# Fitting a helical minibinder to Arabidopsis homoarginine-6-hydroxylase

How do you get a helix to grip a surface made largely of loops, where aromatic rings sit among acidic and basic side chains? Covering nonpolar surface generally helps, but burying a charge without a partner is costly. That is the problem posed by this site on homoarginine-6-hydroxylase 2-ODD-C23.2 from Arabidopsis thaliana.

Target sequence: MVIYHRKVVFTYVRAKRFYHFLNIEMVTDFKSLLPVIDISPLLAKCDDFDMAEDAGVVEVVGKLDRACRDVGFFYVIGHGISDDLINKVKEMTHQFFELPYEEKLKIKITPTAGYRGYQRIGVNFTSGKQDMHEAIDCYREFKQGKHGDIGKVLEGPNQWPGNPQEYKDLMEKYIKLCTDLSRNILRGISLALGGSPYEFEGKMLRDPFWVMRIIGYPGVNQENVIGCGAHTDYGLLTLINQDDDKTALQVKNVDGDWIPAIPIPGSFICNIGDMLTILSNGVYQSTLHKVINNSPKYRVCVAFFYETNFEAEVEPLDIFKEKHPRKETSQVAKRVVYGQHLINKVLTTFANLVENS

Starting binder, 88 residues: SEELIKQAEWLLLEVKYLIWEARMLMEQGDLEEARRLLQEATELINKAQEIVDRALKLNPDSEEAKRLLEEVKKLIDRLEQLLEEIKN

Predicted complex (target, then binder):
């Protein structure tokens, strides 16, 4: 590989100054940095019929392709969601988690609440290891009967905190903006895969389900406390809004090394999930990531998961099978019914919560 | 009216996809099939316009319905341009 030395040196110096300006501990190796992608050129054109020909879009699409082929994680800047809103989401979440335990339990997760609600510290396990976090699980609301007997399990409203009082309205506004942002990023990803902008907006994908996990990690006086064990995300795309001054998220790169996802104020961390892996015919691989807490400070993370339609039967899209044929046969048939898998995961997760209460 | 807006949005999305496919066919020289897709897109955009007009009738101040009407106008202009290109 021929490295254009002058460009590499300039990029390194800028990244070093940027992290120093943000009072972030300097990473000494560029291999340990996640890509930072300014998507504003994509967003400026994503509704335009001729978006694929725009030079700014072409540049963003190239960066998305490289990031998704490599680590599958990247920072998103130029996304158009105000810092005020991003910070209020975290501030109100801090306020809720600071409440007495008995107050938080008023919205506890139950079957009659549609498996929506609060989970206390220490009842979640990932790969057999206890996760030291508390959370609120939220799902897209839908009309009674819309998804048949399978969907009946998740019917009903989300259990939003009543304190702070504005929490519900704030989060519903935030969810709409994250849904729109995710769709627009996926138009760029669709182009990166060689399709039309709209390949992830077909009949089974254009009315996406969503999941939100609102997570609090208690402060620790020990090193290497597991806040969330290693996993991949299930859906298409995840947007992570986390506290800016604490590095706890780690991402496994293609070399098998765990690299830190150092927070960048005003950005989202964005990653691809298992359904995108399937839909892309394996071109983009979902990425293992975990949360390891070394901070005495409480840390909030609000994760938005952009999914398929509830009823989607997920298999590789024909256009991507054509453009990116697999050498091996599709012996691992990746035809998955999203809603069925979601419900199975919800029920299994809840059974484990009851067992470990 | 929220249902009408969603229906119109989905129709406009289908129109955009049909136009994309038609352009690919035009580049490949398959002008007959491209023309068929553009005619289908024209039928869908007219249906979308009717739905947007109904949404505006129910709520004349809907900013979303007004935005969709502007998108309809842009897509109609684009369809006319492409159909003219096929003639030449």
């Amino acid at each position: 590989m021929v490295i254009y030395h002058r460009k590499v040196v300039f990029t390194y110096v800028r990244a070093k100054r940027f992290y120093h300006f943000l009072n972030i501990e300097m990473v000494t190796d560029f291999k340990s940095l996640l890509p930072v992608i300014d998507i504003s050129p994509l967003l400026a054109k994503c509704d335009d019929f001729d978006m694929a020909e725009d030079a700014g879009v072409v540049e963003v699409v190239g960066k998305l392709d490289r990031a998704c082929r490599d680590v599958g994680f990247f920072y998103v800047i130029g996304h158009g969601i105000s810092d005020d809103l991003i910070n209020k989401v975290k501030e109100m979440t801090h306020q809720f988690f600071e409440l007495p335990y008995e107050e938080k339990l008023k919205i506890k997760i139950t079957p009659t609440a549609g498996y929506r609600g609060y989970q206390r510290i220490g009842v979640n396990f990932t790969s057999g290891k206890q996760d030291m976090h508390e959370a609120i699980d939220c799902y897209r609301e839908f009309k009674q009967g819309k998804h048949g007997d399978i969907g009946k399990v998740l019917e009903g409203p989300n259990q939003w905190p009543g304190n702070p009082q504005e929490y519900k309205d704030l989060m519903e506004k935030y969810i709409k903006l994250c849904t729109d942002l995710s769709r627009n990023i996926l138009r760029g990803i669709s182009l990166a895969l060689g399709g039309s902008p709209y390949e992830f907006e077909g009949k089974m994908l254009r009315d996406p389900f969503w999941v939100m996990r609102i997570i609090g990690y208690p402060g620790v006086n020990q090193e290497n406390v597991i806040g969330c064990g290693a996993h991949t995300d299930y859906g298409l795309l995840t947007l992570i809004n986390q506290d800016d001054d604490k590095t706890a998220l780690q991402v496994k790169n293609v070399d098998g090394d765990w690299i830190p996802a150092i927070p960048i104020p005003g950005s989202f961390i964005c990653n691809i999930g298992d359904m995108l892996t399937i839909l892309s015919n394996g071109v983009y691989q979902s990425t293992l990531h975990k949360v390891i807490n070394n901070s005495p400070k409480y840390r909030v993370c609000v994760a938005f998961f952009y999914e398929t339609n509830f009823e989607a039967e997920v298999e590789p899209l024909d256009i991507f099978k054509e453009k990116h044929p697999r050498k091996e046969t599709s012996q691992v048939a990746k035809r998955v019914v999203y809603g069925q898998h979601l419900i199975n995961k919800v029920l299994t997760t809840f059974a484990n919560l009851v067992e470990n209460s | 009216s929220e249902e009408l807006i969603k229906q119109a949005e989905w129709l406009l999305l289908e129109v955009k996809y049909l136009i994309w496919e038609a352009r690919m066919l035009m580049e490949q020289g398959d002008l007959e099939e491209a023309r068929r897709l553009l005619q289908e897109a024209t039928e869908l955009i007219n249906k979308a316009q009717e739905i947007v007009d109904r949404a505006l009738k129910l709520n004349p101040d809907s900013e979303e319905a007004k935005r969709l009407l502007e998108e309809v106008k842009k897509l109609i202009d684009r369809l006319e341009q492409l159909l003219e290109e096929i003639k030449n």

All structures and changes in binding described here are computed, and none has been measured. Mutations are always in the binder, and each step is compared with the parent sequence, meaning the best design up to that point.

## Step 1: Trp20Phe and Glu27Arg

Trp20Phe with Glu27Arg is predicted to bind worse. On binder helix 1, Trp20 lies against target Ala52, Ser196 and Pro197, and the smaller phenylalanine loses Ala52. Binder Arg27 gains a salt bridge to target Glu53, where glutamate had no steady partner. That bridge apparently cannot offset the other changes, though neither mutation can be blamed alone. Both are dropped.

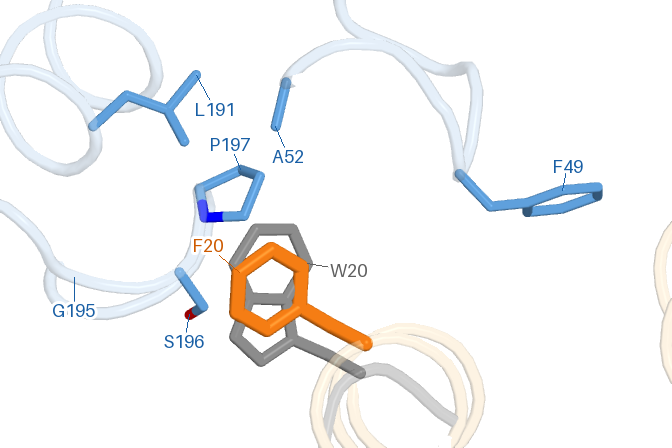
Trp20Phe, with the old side chain gray, the new one orange, and target residues including Ala52, Ser196 and Pro197 blue. Dashes in these pictures mark polar contacts in a single prediction; the discussion ignores those that don't recur across predictions.

## Step 2: Glu14Asp and Lys74Arg

Predicted affinity increases with Glu14Asp and Lys74Arg. On helix 1, Glu14 has no stable partner, whereas Asp14 forms a salt bridge with target Arg206. The charge is unchanged, so the shorter side chain probably positions it better. Position 74, on helix 3, makes no lasting contact with either residue. Both mutations enter the parent sequence.

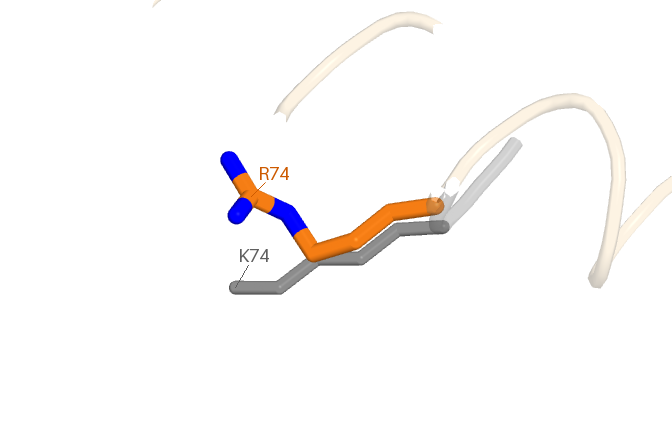
Lys74Arg, with no target residue near enough to draw.

## Step 3: Trp20Phe and Arg74Lys

Combining Trp20Phe with Arg74Lys scores slightly below the parent sequence. Either ring at position 20 rests on target Ser196 and Pro197, and position 74 still lacks a steady partner. The contacts do not explain the small decline, and the pair is discarded.

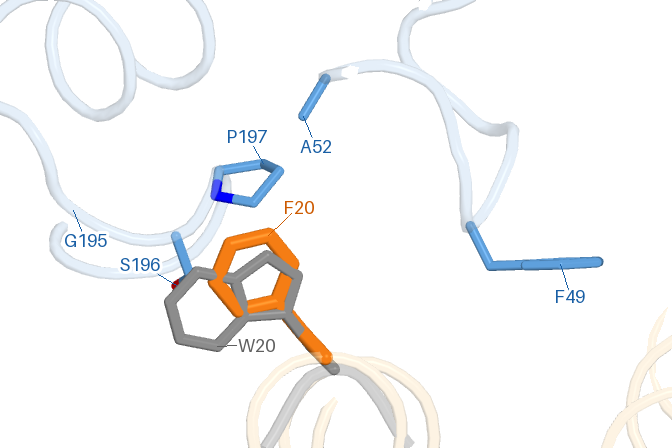
Trp20Phe beside target Phe49, Ala52, Ser196 and Pro197.

## Step 4: Trp10Asn and Lys16Leu

Trp10Asn and Lys16Leu together are predicted to weaken binding. On helix 1, Trp10 covers target Arg206 and Asp207. Asparagine keeps Arg206 and hydrogen-bonds to its backbone, while binder Lys6 takes over the Asp207 contact with a salt bridge. Leu16 keeps target Tyr198, adds Phe49 and removes a positive charge near target Arg187.

These look like useful gains, so losing the broad indole surface may outweigh them, but the two mutations are not tested separately. Neither is kept.

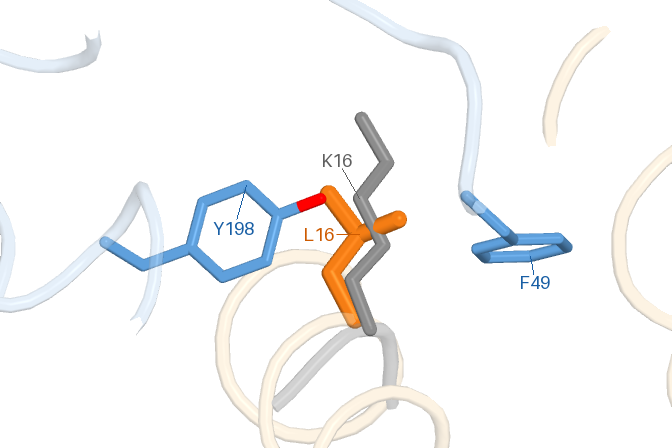
Lys16Leu next to target Phe49 and Tyr198.

## Step 5: Asp14Glu and Trp20Phe

With Asp14Glu and Trp20Phe, predicted affinity decreases sharply. The salt bridge to target Arg206 disappears, while Phe20 retains target Ser196 and Pro197. Step 3 also contains Phe20 and loses only a little, which suggests that Asp14 matters much more than Arg74. The parent sequence stands.

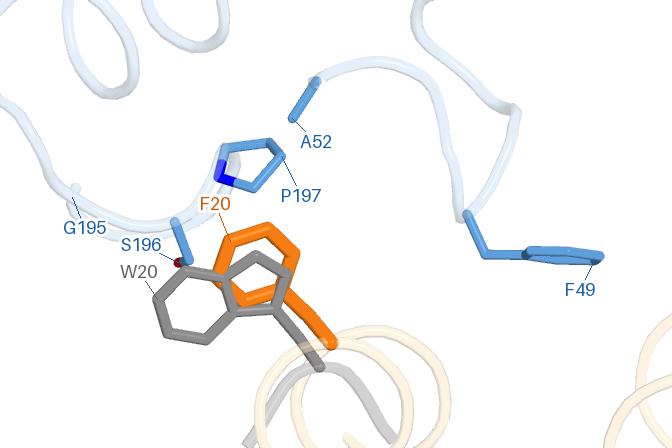
Trp20Phe with target Gly195, Ser196 and Pro197 in view.

## Step 6: Glu21Tyr and Leu75Ala

The design carrying Glu21Tyr and Leu75Ala is predicted to bind better. On helix 1, Glu21 has no steady contact, but Tyr21 reaches target Ser196 and Ile319 and hydrogen-bonds to target Glu199. Tyrosine plausibly suits this spot by offering a ring to the isoleucine and a neutral donor to the carboxylate.

On helix 3, Ala75 only grazes target Phe49. Binder Trp20 also gains target Leu191, while binder Glu71 ends up near the like charge of target Asp47. Both mutations are carried forward, with their separate contributions unresolved.

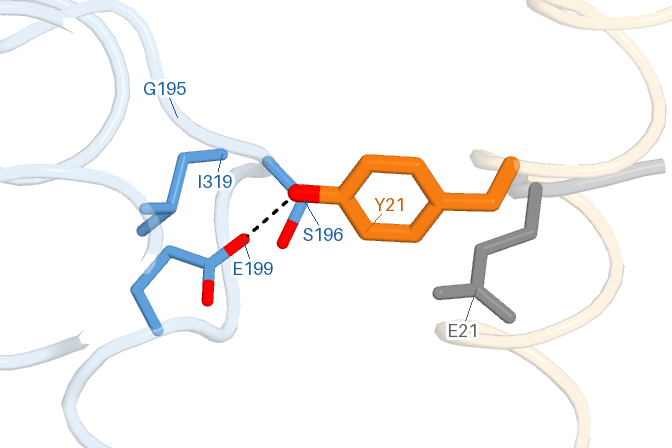
Glu21Tyr among target Gly195, Ser196, Glu199 and Ile319.

## Step 7: Leu13Val

Leu13Val leaves predicted affinity about the same. The shorter helix 1 side chain keeps target Tyr198 and Glu201 but no longer reaches Arg206, and binder Tyr21 loses target Ile319. New hydrogen bonds may compensate: binder Trp10 and Lys16 bond to the backbones of target Arg206 and Asp47, respectively. The parent sequence is unchanged.

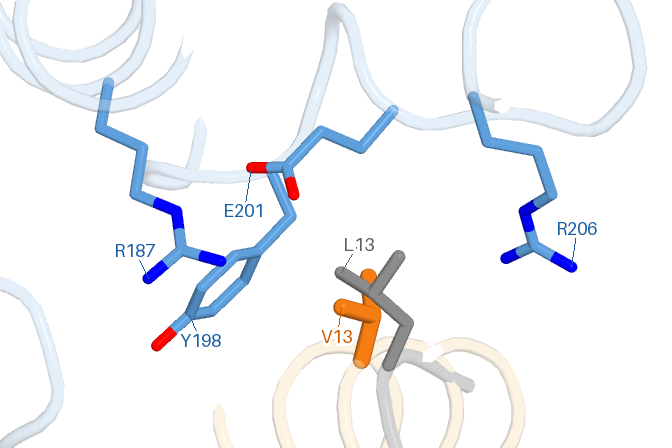
Leu13Val near target Arg187, Tyr198, Glu201 and Arg206.

## Step 8: Asp14Gln and Arg78Ser

Asp14Gln plus Arg78Ser scores far below the parent sequence. Neutral Gln14 loses the bridge to target Arg206. On helix 3, Arg78 lies against target Phe49 and pairs with Asp50, whereas serine loses that pairing and hardly reaches the ring. Removing both salt bridges probably explains the drop, although step 5 suggests that position 14 could account for much of it. Both mutations are rejected.

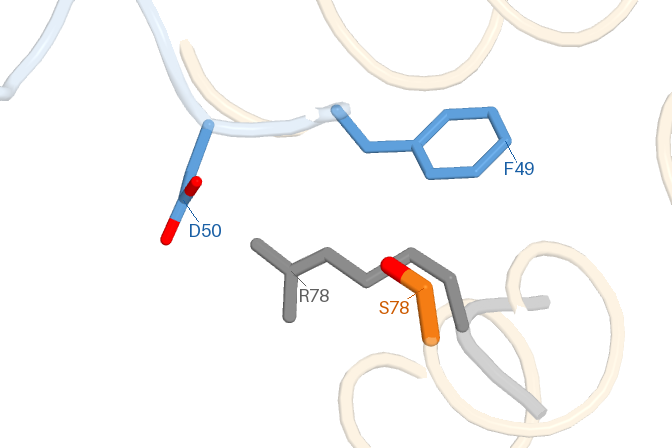
Arg78Ser opposite target Phe49 and Asp50.

## Step 9: Glu9Asp, Trp20Phe and Glu71Leu

Glu9Asp, Trp20Phe and Glu71Leu together score about level with the parent sequence. Position 9 stays unpaired, and Phe20 trades target Ala52 and Leu191 for Gly195. Leu71 replaces a repulsive charge beside target Asp47 with a packing contact, and binder Arg67 pairs with that aspartate. Gains and losses may cancel, or all may be small. Nothing is adopted.

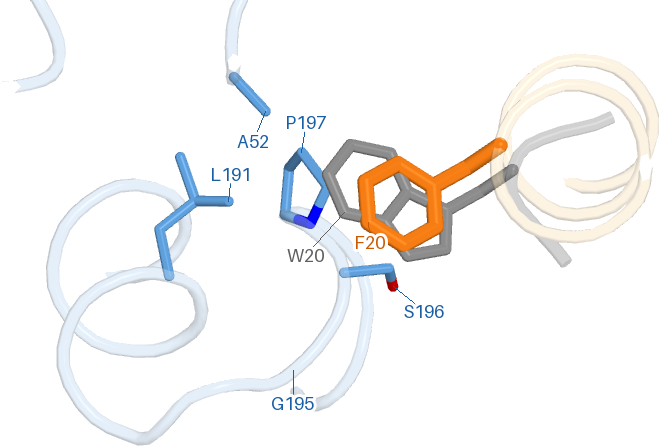
Trp20Phe amid target Ala52, Leu191, Gly195, Ser196 and Pro197.

## Step 10: Glu9Asp

Alone, Glu9Asp makes no appreciable difference to predicted binding. Neither acid holds a target contact from this helix 1 position. Other contacts shift, with binder Tyr17 gaining a hydrogen bond to target Glu199 and binder Arg23 losing its bridge to target Glu53. Glu9 stays.

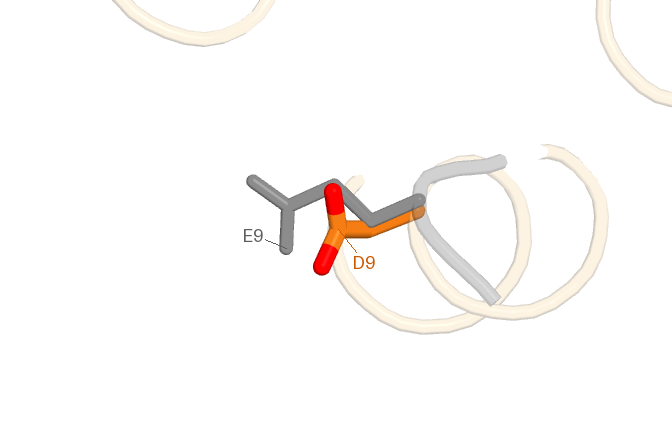
Glu9Asp, with no target residue close enough to show.

## Step 11: Leu13Val and Trp20Phe

Pairing Leu13Val with Trp20Phe is predicted to strengthen binding slightly. Val13 gives up target Arg206, and Phe20 again exchanges target Ala52 and Leu191 for Gly195. The backbone hydrogen bonds from step 7 return, and binder Tyr21 adds one to the backbone of target Ser196.

Valine alone is neutral, and earlier Phe20 combinations bring no gain, so the effect seems to depend on context. Perhaps two smaller side chains let the helix settle against the loops. Both join the parent sequence.

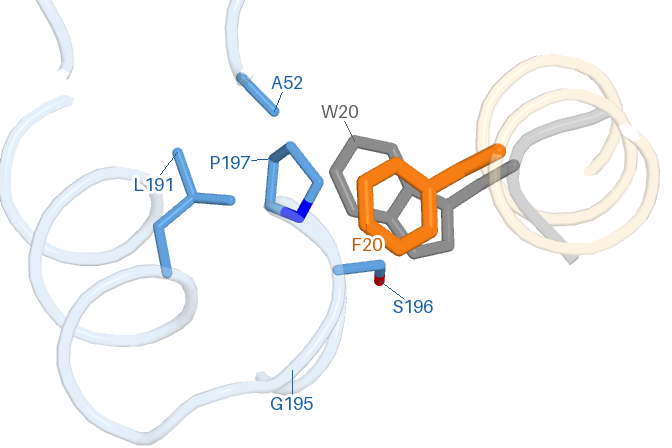
Trp20Phe facing target Ala52, Leu191, Gly195, Ser196 and Pro197.

## Step 12: Val13Ile and Arg78Lys

Predicted affinity holds roughly steady with Val13Ile and Arg78Lys. Ile13 still touches target Tyr198 and Glu201, and Lys78 preserves the contact with target Phe49 and the bridge to Asp50. These conservative replacements appear to do the same jobs, and neither is retained.

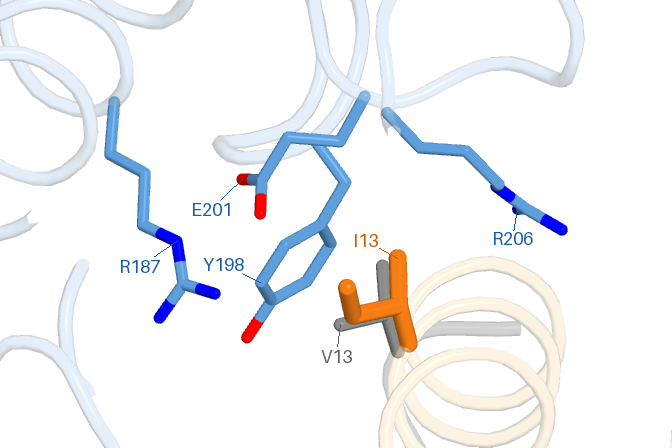
Val13Ile alongside target Arg187, Tyr198, Glu201 and Arg206.

## Step 13: Arg23Tyr

Arg23Tyr is predicted to bind about as well as the parent sequence. On helix 1, Arg23 bridges target Asp50 and Glu53, while tyrosine merely brushes Glu53. Those bridges may contribute little overall, as can happen when water competes for the charges. Arg23 remains.

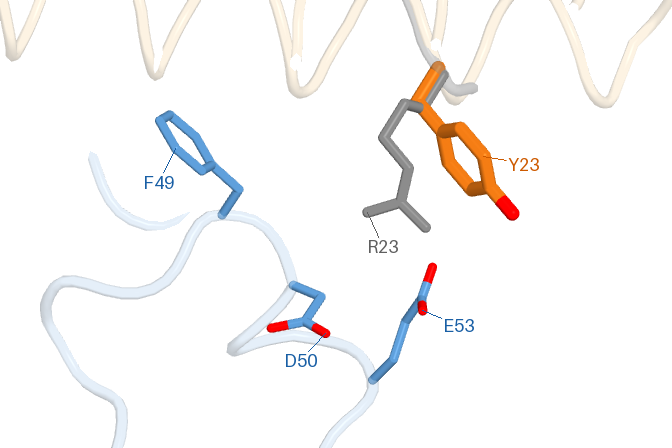
Arg23Tyr near target Phe49, Asp50 and Glu53.

## Step 14: Glu9Asp and Arg74Lys

Glu9Asp with Arg74Lys leaves predicted binding essentially unchanged. Previously unpaired, position 9 now bridges to target Arg183, while binder Phe20 loses target Gly195. Either residue at position 74 only skims target Phe49. The new bridge brings no evident net benefit, and the pair is not kept.

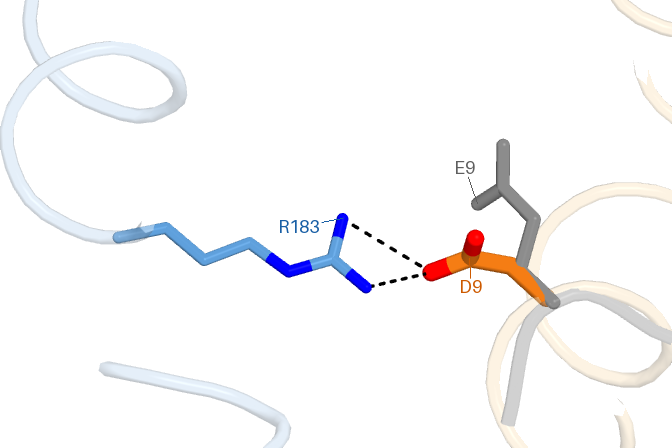
Glu9Asp beside target Arg183.

## What this target wants from a binder

The best design comes from step 11 and carries Leu13Val, Glu14Asp, Trp20Phe, Glu21Tyr, Lys74Arg and Leu75Ala. It is predicted to bind far better than the start, with a confidently modelled interface.

Final sequence: SEELIKQAEWLLVDVKYLIFYARMLMEQGDLEEARRLLQEATELINKAQEIVDRALKLNPDSEEAKRLLEEVKRAIDRLEQLLEEIKN

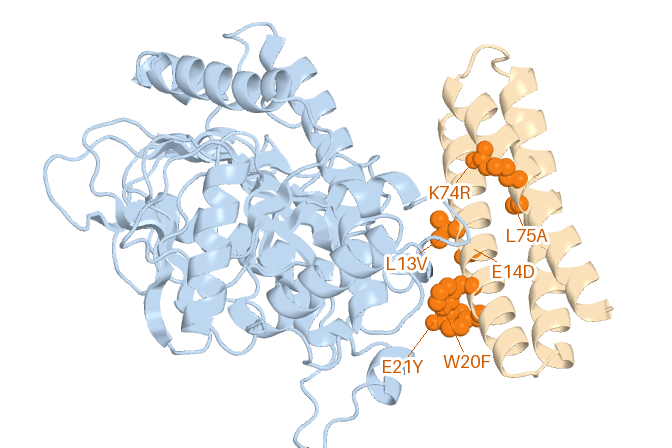
The final complex, with the target pale blue, the binder pale orange and side chains that differ from the start as orange spheres.

The predictions favor an interface carried mainly by helix 1. The clearest preference is for aspartate at binder position 14, facing target Arg206. They also favor, on evidence from paired mutations, tyrosine at 21 beside target Glu199 and Ile319, and tryptophan at 10 over target Arg206 and Asp207.

Position 13 accepts leucine, valine or isoleucine against target Tyr198, while phenylalanine at 20 comes out ahead of tryptophan only alongside Val13. Binder Lys16, Ile19 and Ala75 surround target Phe49, together with a long cation at 78, either arginine or lysine, that also pairs with target Asp50. Binder positions 9, 23 and 74 appear tolerant of the replacements tried.

The predictions argue against lengthening or neutralizing Asp14, and against the combinations that shrink Trp10 or Arg78. An extra salt bridge in a model is not, by itself, a reason to expect tighter binding.